How does a binder grip a surface of short strands and loops, rich in proline and methionine? Such side chains offer nonpolar contact but little hydrogen bonding, so polar groups must find most of their partners in exposed backbone or scattered charged residues. This is the problem at a site on the biotin carboxyl carrier protein subunit of Enterococcus acetyl-CoA carboxylase, and the binder is a nanobody. Every structure and binding effect described here is computed, not measured.

Target sequence: MKNYEVTVDGQLYQVILKELTEEAAQNITKKSAVEKTNRMTHMTESAENMPIPAPMAGTILSICVRVGDSVKKGDTLCILEAMKMETPVVSPKDSTIFSINVSENQNVESNQLLMMM

Starting nanobody: QVQLQESGGGSVQAGGSLTLSCAASGYIDALSMTGWFRQAPGKENEGVAAIYDNTDYATYADSVKGRFTISRDNAKDTVYLRMNSLKPEDTAIYYCASLQWDYRSGRWEKYWGQGTQVTVSS

The two are predicted to dock like this:
Amino acid sequence: MKNYEVTVDGQLYQVILKELTEEAAQNITKKSAVEKTNRMTHMTESAENMPIPAPMAGTILSICVRVGDSVKKGDTLCILEAMKMETPVVSPKDSTIFSINVSENQNVESNQLLMMM
Amino acid sequence: QVQLQESGGGSVQAGGSLTLSCAASGYIDALSMTGWFRQAPGKENEGVAAIYDNTDYATYADSVKGRFTISRDNAKDTVYLRMNSLKPEDTAIYYCASLQWDYRSGRWEKYWGQGTQVTVSS
């Protein structure tokens, strides 16, 4: 019932087996895992990395988290400067940061991937 | 979806004060950021102030710091912009805008009000 649609527009990433099921990424993983396979499969839950896109175009002023950090809904993930104002990008849920896809001082466009959680 | 309605605009003399209101309906999530933007005649839009609903973080453009204060009333889903010490340069149409996280699409959605005129005469 918890179907996580790990849809990062146009991005391929592993939807984890820690999830209760090892599916989503399995499709892709099966192709490349021509060898292995169900490795993490059974201890895995339906884990889904959720993409956090930029709310608007701007420049990343600072990144407030690191990979592996636990965050709560509402915590600031990074500060984006847009239209002469600093705008915090906050976490939409309690989660753990799995990857950070931008750097400080990087220009980003609206909906550009900032990080995965 | 979310609809924003601005109110409180009008005409004042320089040095005067006004308070703008932005009432939201169709609320989706408390993680919205609501802000004010303005466009003076012949000029491009510029940000004025913004506030996040679930934090006390507020940010201001340099041109209004110390004179304007943004606040919110979560019980009414309303954001206020108190404008003090108004100058003729503050004359503009003021727009309320909101960014809402849409869990279904995994994206930010932007909503704009229709604008309210503020005129400051010397």

Numbering runs sequentially along each chain and follows no antibody scheme. At the start, the nanobody's CDR1 loop lies against target Lys73, Thr87, Val90 and Pro92, CDR2 follows the strand from Met85 to Val90, and CDR3 covers much of Met50 to Met56. The framework meets target Met83 to Met85. Each design makes one or two swaps in the parent, the best nanobody so far, and is compared with it.

What happens with Tyr57→Trp in CDR2 together with Arg107→Gly in CDR3?

Result: Predicted binding is about the same, and the parent stays. Tyr57 hydrogen-bonds to target Glu86 and rests on Pro88, whereas tryptophan finds no lasting contact. Position 107 only grazes the target with either residue. Tyr57's contacts may be worth little, though the paired swaps could mask each other.

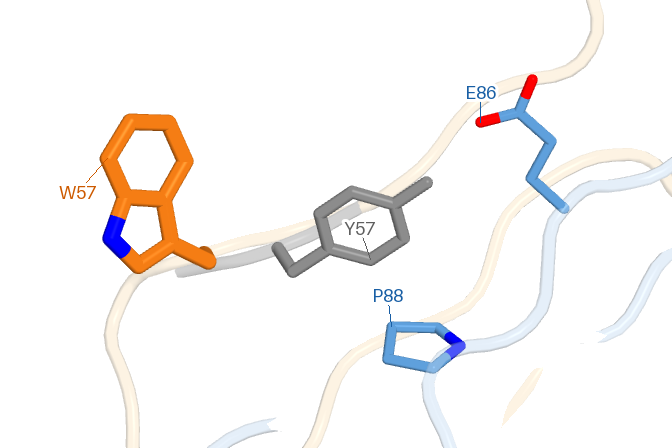
Tyr57→Trp beside target Glu86 and Pro88, with the old side chain gray, the new one orange and target residues blue, as in all the close-ups. Throughout, dashed lines are the polar contacts of just the one model drawn; the description keeps to bonds found in a majority of the models.

How does Gly106→Ile, in CDR3, compare?

Result: The swap leaves predicted binding essentially unchanged and is not kept. Glycine skims target Pro51 and Pro53, while isoleucine settles against Met50 and Pro51. Binder Thr59 also gains a hydrogen bond to the Glu86 backbone. Added contact does not by itself guarantee a gain.

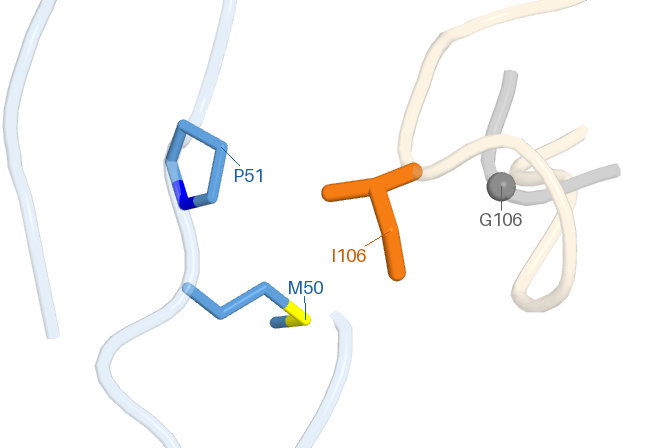
Gly106→Ile with target Met50 and Pro51.

What about Gly106→Pro at the same position?

Result: No real change in binding is predicted, so glycine stays. The proline ring leans on target Pro51, which glycine only brushes. Proline also restricts the backbone, and this parent seems to tolerate that without profiting from it.

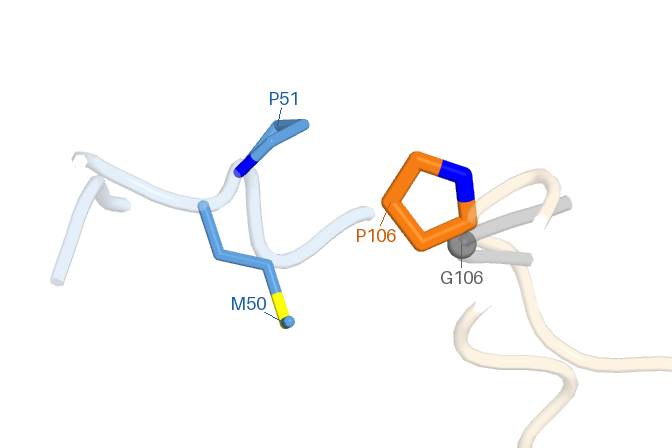
Gly106→Pro with target Met50 and Pro51.

What does Lys110→Arg do in CDR3?

Result: Computed binding holds level, and the parent stands. Binder Lys110 sits at the fringe of target Pro55, Met56 and Ser110. Arginine keeps the positive charge and lies against Met56, but that contact apparently adds little.

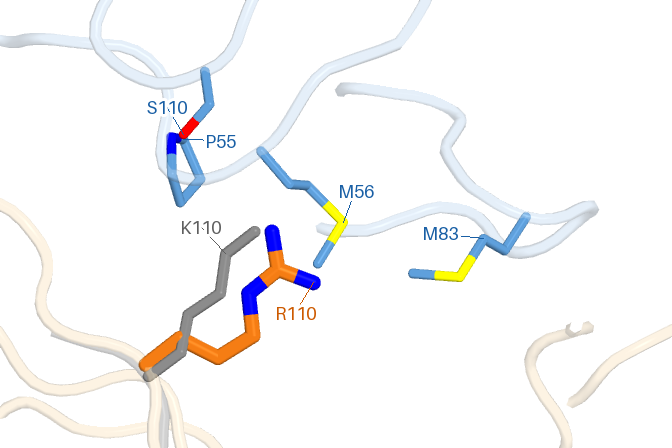
Lys110→Arg with target Pro55, Met56, Met83 and Ser110.

And Lys110→Thr?

Result: This swap is predicted to make little difference and is set aside. The short, uncharged threonine just grazes target Pro55. Since lysine's contacts are also marginal, neither length nor charge seems important here.

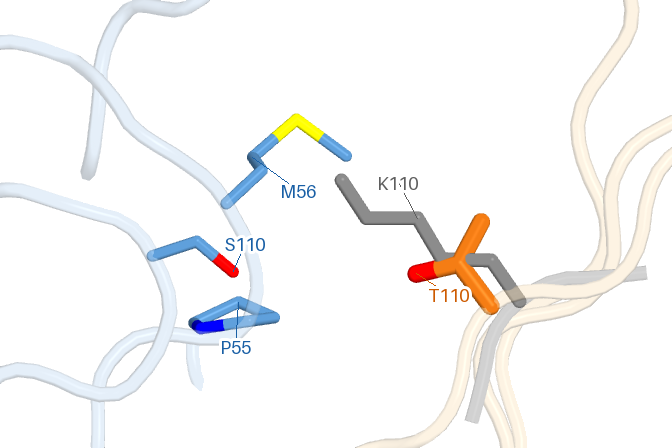
Lys110→Thr with target Pro55, Met56 and Ser110.

What follows from combining Leu31→Tyr in CDR1 with Leu99→Phe in CDR3?

Result: The pair is predicted to improve binding, and this design becomes the parent. Tyr31 keeps leucine's contacts with target Val90 and Pro92, gives up Lys73, and adds a hydrogen bond to the Val90 backbone. Phe99 rests on Met56, where leucine touches both Pro55 and Met56. Elsewhere, binder Thr59 bonds to the Glu86 backbone, Tyr103 reaches Met50 and Arg107 reaches Asn111, while Trp101 leaves Ile52. Aromatic rings generally suit proline and methionine, but this design cannot divide the credit between the swaps.

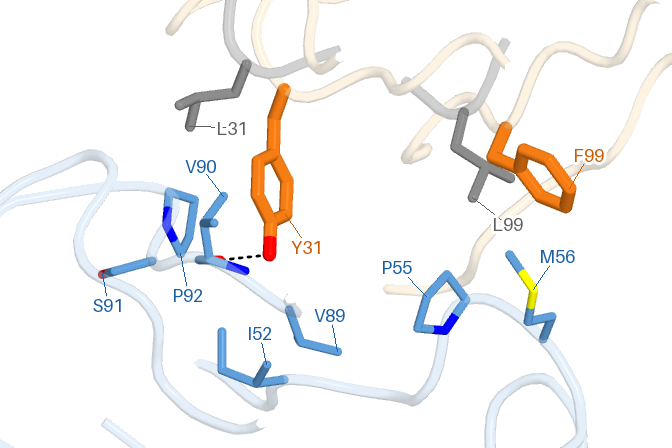
Leu31→Tyr and Leu99→Phe with target Ile52, Pro55, Met56 and Val89 to Pro92.

How does the nanobody respond to Tyr31→Gln?

Result: Glutamine is predicted to impair binding, so Tyr31 stays. It still touches target Pro92, but loses both the packing on Val90 and the bond to its backbone. Binder Tyr103 also slips off Met50, and a new bond from binder Lys110 to target Ser110 does not compensate. Although glutamine can hydrogen-bond, it probably lacks the reach and broad face that tyrosine supplies.

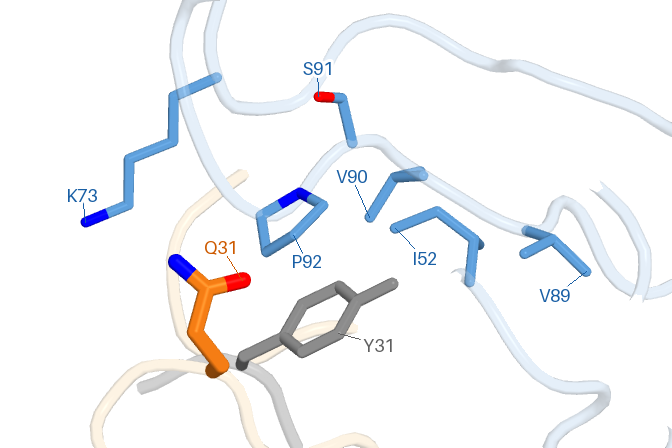
Tyr31→Gln with target Ile52, Lys73 and Val89 to Pro92.

What is the effect of Trp108→Asn in CDR3?

Result: The model predicts impaired binding, and tryptophan is retained. Trp108 spreads over target Pro53, Ala54, Pro55 and Asn111 and hydrogen-bonds to the Pro53 backbone. Asparagine bonds instead to the Ala54 backbone and to Asn111, and keeps the existing link from its own backbone to Asn111. The packing disappears, however, as does binder Tyr31's bond to Val90. Polar contacts seem a poor substitute for a large ring over these prolines.

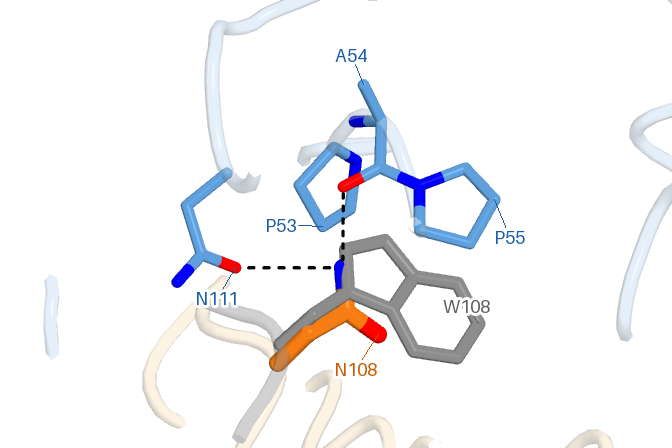
Trp108→Asn with target Pro53, Ala54, Pro55 and Asn111, the old binder laid onto the new pose.

Where does Trp101→Tyr, also in CDR3, lead?

Result: Tyrosine is predicted to improve binding greatly, giving a new parent. By this stage Trp101 packs only against target Met50. Tyr101 holds that contact, adds Pro53 and hydrogen-bonds to the Pro51 backbone. Binder Met33 and Phe99 both gain Pro55, although Phe37 loses Met85 and Tyr52 loses its packing on Pro88. The likely advantage is a slimmer ring that fits the prolines while placing a hydroxyl within reach of the backbone.

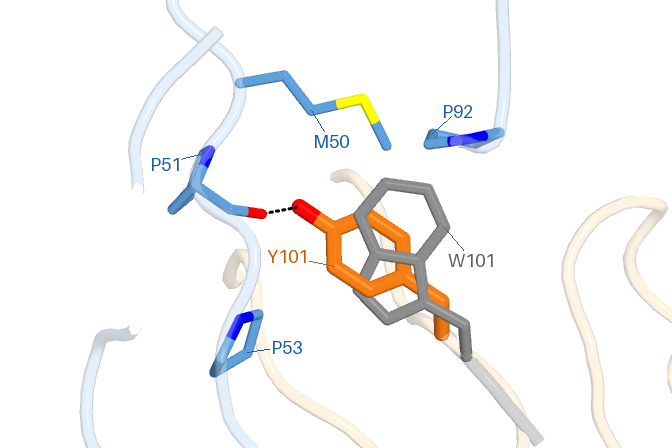
Trp101→Tyr with target Met50, Pro51, Pro53 and Pro92.

What if Tyr57→Met is paired with Tyr101→Trp?

Result: Together they are predicted to impair binding, and neither is kept. Tyr57 by now only rests on target Pro88, and methionine extends that contact to Val90. Trp101 keeps Pro53 but loses Met50 and the Pro51 backbone bond, while binder Phe99 loses Pro55. Given the previous design, position 101 is the likely cause; methionine's own effect is unresolved.

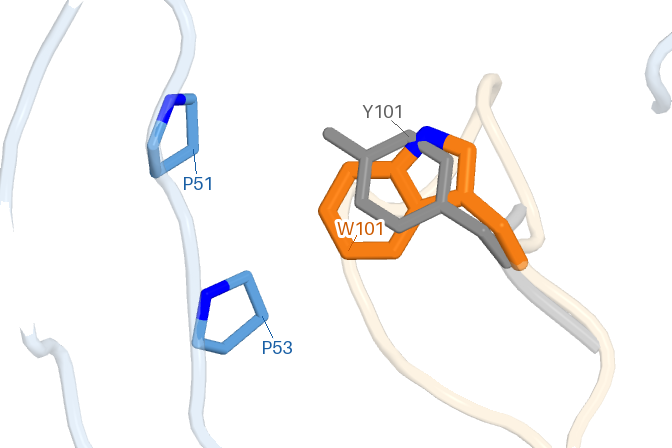
Tyr101→Trp with target Pro51 and Pro53, the old binder laid onto the new pose.

How does Lys110→Ile fare?

Result: Binding is predicted to stay much as it is, so the parent carries on. In this parent, binder Lys110 hydrogen-bonds to target Ser110, whereas isoleucine merely brushes Pro55. Binder Met33 also loses Pro55, and Thr59 loses Met85. With arginine and threonine equally neutral earlier, position 110 looks permissive.

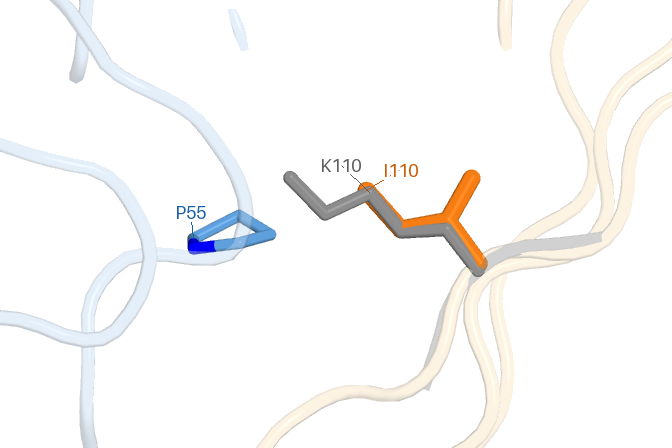
Lys110→Ile with target Pro55, the old binder laid onto the new pose.

What comes of Phe99→Leu on its own?

Result: Restoring leucine is predicted to impair binding severely, and Phe99 stays. Phenylalanine spans target Pro55 and Met56, but leucine holds only Pro55. A flat ring against methionine's polarizable sulfur is a plausible source of the difference. This isolates phenylalanine's value in the present parent, though the starting leucine does touch Met56, so contact alone is not the whole explanation.

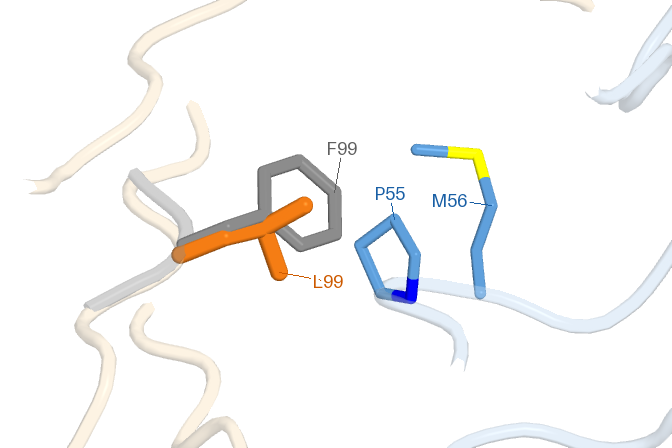
Phe99→Leu with target Pro55 and Met56.

What does the model make of Tyr57→Leu?

Result: It predicts improved binding, and Leu57 is carried forward. Both side chains rest on target Pro88, so the direct contact does not explain the gain. Nearby, binder Tyr52 regains its packing on Pro88 and Thr55 meets Gly74, while Met33 loses Pro55. A compact side chain may let CDR2 settle more closely, which would fit the lack of gain in the design with bulky Trp57.

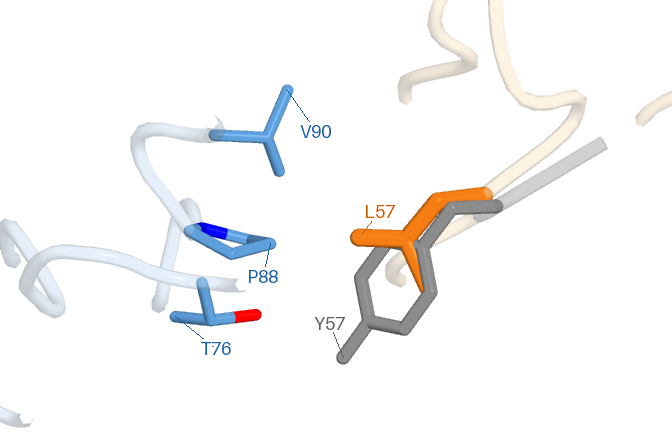
Tyr57→Leu with target Thr76, Pro88 and Val90, the old binder laid onto the new pose.

How does Gly106→Pro behave in this parent?

Result: Here the swap is predicted to impair binding sharply, and it is discarded. Proline again lies on target Pro51, which glycine only skims. Binder Trp108 gains Ala54 and Thr55 loses Gly74, changes that hardly account for so large a drop. Perhaps CDR3, now carrying Phe99 and Tyr101, needs a shape that proline resists. A swap that is neutral in one parent need not be neutral in another.

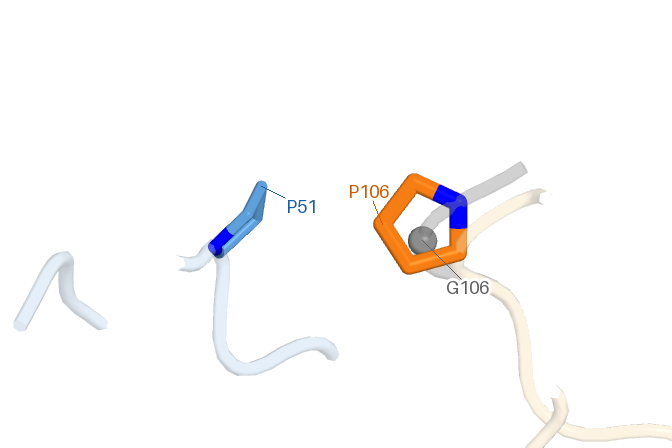
Gly106→Pro with target Pro51.

What happens when CDR2 takes both Tyr52→Leu and Asn54→Lys?

Result: Impaired binding is predicted, and the parent is unchanged. Tyr52 covers target Pro88 and Val90 and hydrogen-bonds to the Pro88 backbone; leucine retains only Val90. Asn54 lies against target Lys73, whereas lysine makes no stable contact, possibly because like charges repel. Binder Thr55 loses Gly74 as well. Either swap, or both, could be responsible.

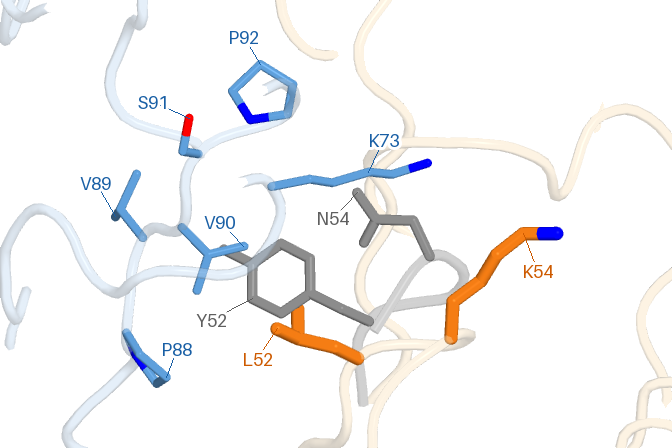
Tyr52→Leu and Asn54→Lys with target Lys73 and Pro88 to Pro92.

What about Ala30→Ser in CDR1?

Result: Predicted binding barely moves, and alanine stays. Neither residue makes lasting contact with the target, so the added hydroxyl presumably has nothing there to engage.

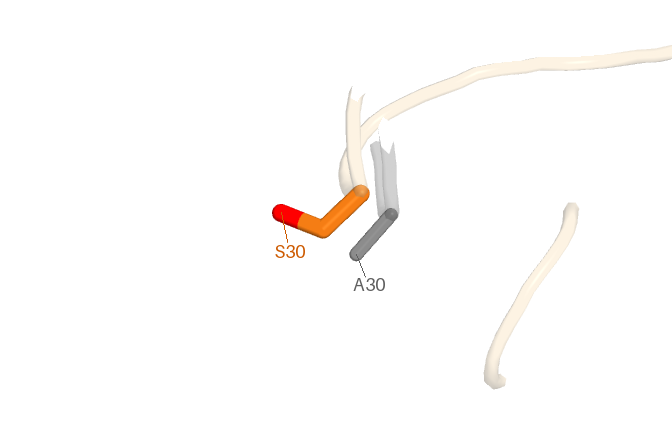
Ala30→Ser, with no target residue close enough to be drawn.

What does Arg104→Gly do in CDR3?

Result: The swap is neutral for predicted binding and is not adopted. Neither arginine nor glycine stays in touch with the target, which probably explains why removing a large, charged side chain matters so little.

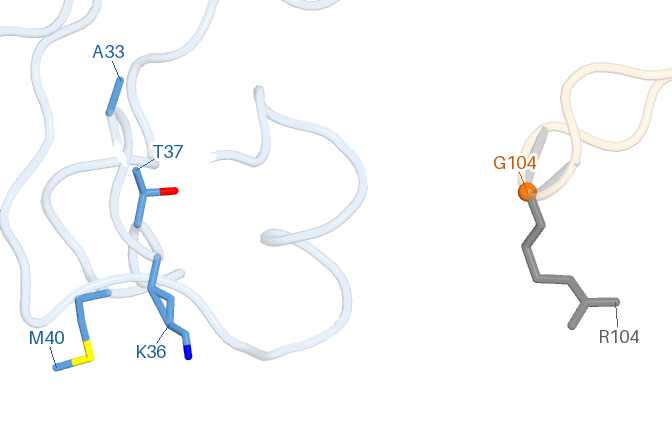
Arg104→Gly with target Ala33, Lys36, Thr37 and Met40.

How does Tyr52→Trp compare with the parent?

Result: Tryptophan is predicted to improve binding and is kept. It preserves tyrosine's hydrogen bond to the target Pro88 backbone and its packing on Pro88 and Val90, and also reaches Val89. Binder Asn54 gains a bond to the Ser91 backbone. The larger ring appears to cover more of the strand while still offering a hydrogen-bond donor.

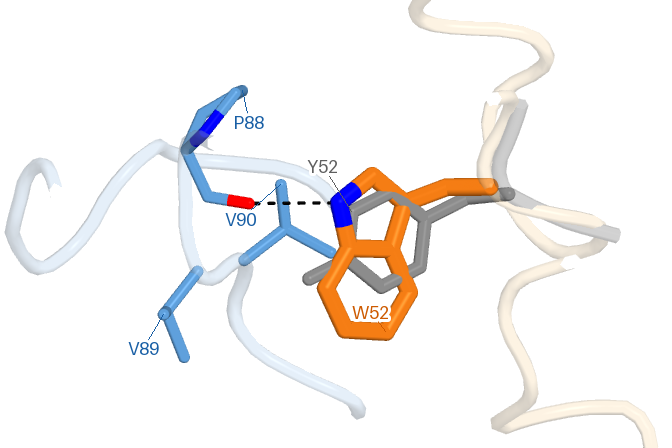
Tyr52→Trp with target Pro88, Val89 and Val90.

That design is the best overall. It carries Leu31→Tyr, Tyr52→Trp, Tyr57→Leu, Leu99→Phe and Trp101→Tyr, and is predicted to bind far better than the starting nanobody, with a confidently modelled interface.

Final nanobody: QVQLQESGGGSVQAGGSLTLSCAASGYIDAYSMTGWFRQAPGKENEGVAAIWDNTDLATYADSVKGRFTISRDNAKDTVYLRMNSLKPEDTAIYYCASFQYDYRSGRWEKYWGQGTQVTVSS

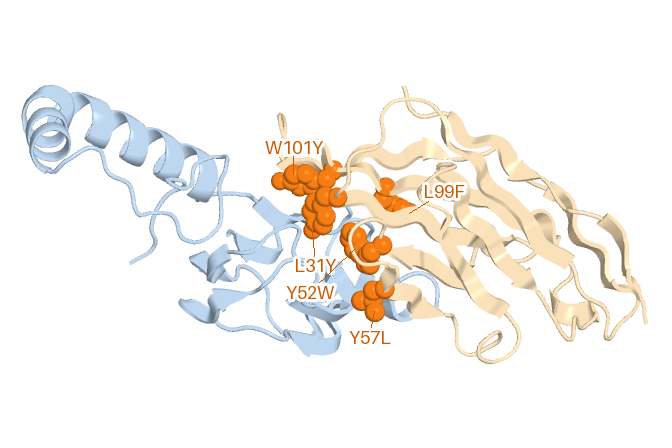
The whole final complex, with the target pale blue, the binder pale orange and side chains that differ from the start as orange spheres.

For this target, the predictions favor aromatic side chains that cover nonpolar residues while hydrogen-bonding to the adjacent backbone. Binder Tyr31 does this at target Val90, Trp52 at Pro88, Tyr101 at Pro51 and Trp108 at Pro53. Ring size needs to match the spot: tryptophan is preferred to tyrosine at 52, and the reverse holds at 101. Phe99 suits target Pro55 and Met56, and a compact, nonpolar Leu57 suits Pro88. The starting salt bridges to target Lys73 and Lys84 are absent from the final interface.

The predictions argue against trading the rings at binder 31 and 108 for polar amides, against leucine at 99, and against pairing Leu52 with Lys54. They also favor keeping glycine over proline at 106 once the surrounding interface is refined. The swaps tried at binder 30, 104 and 110 offer no predicted gain.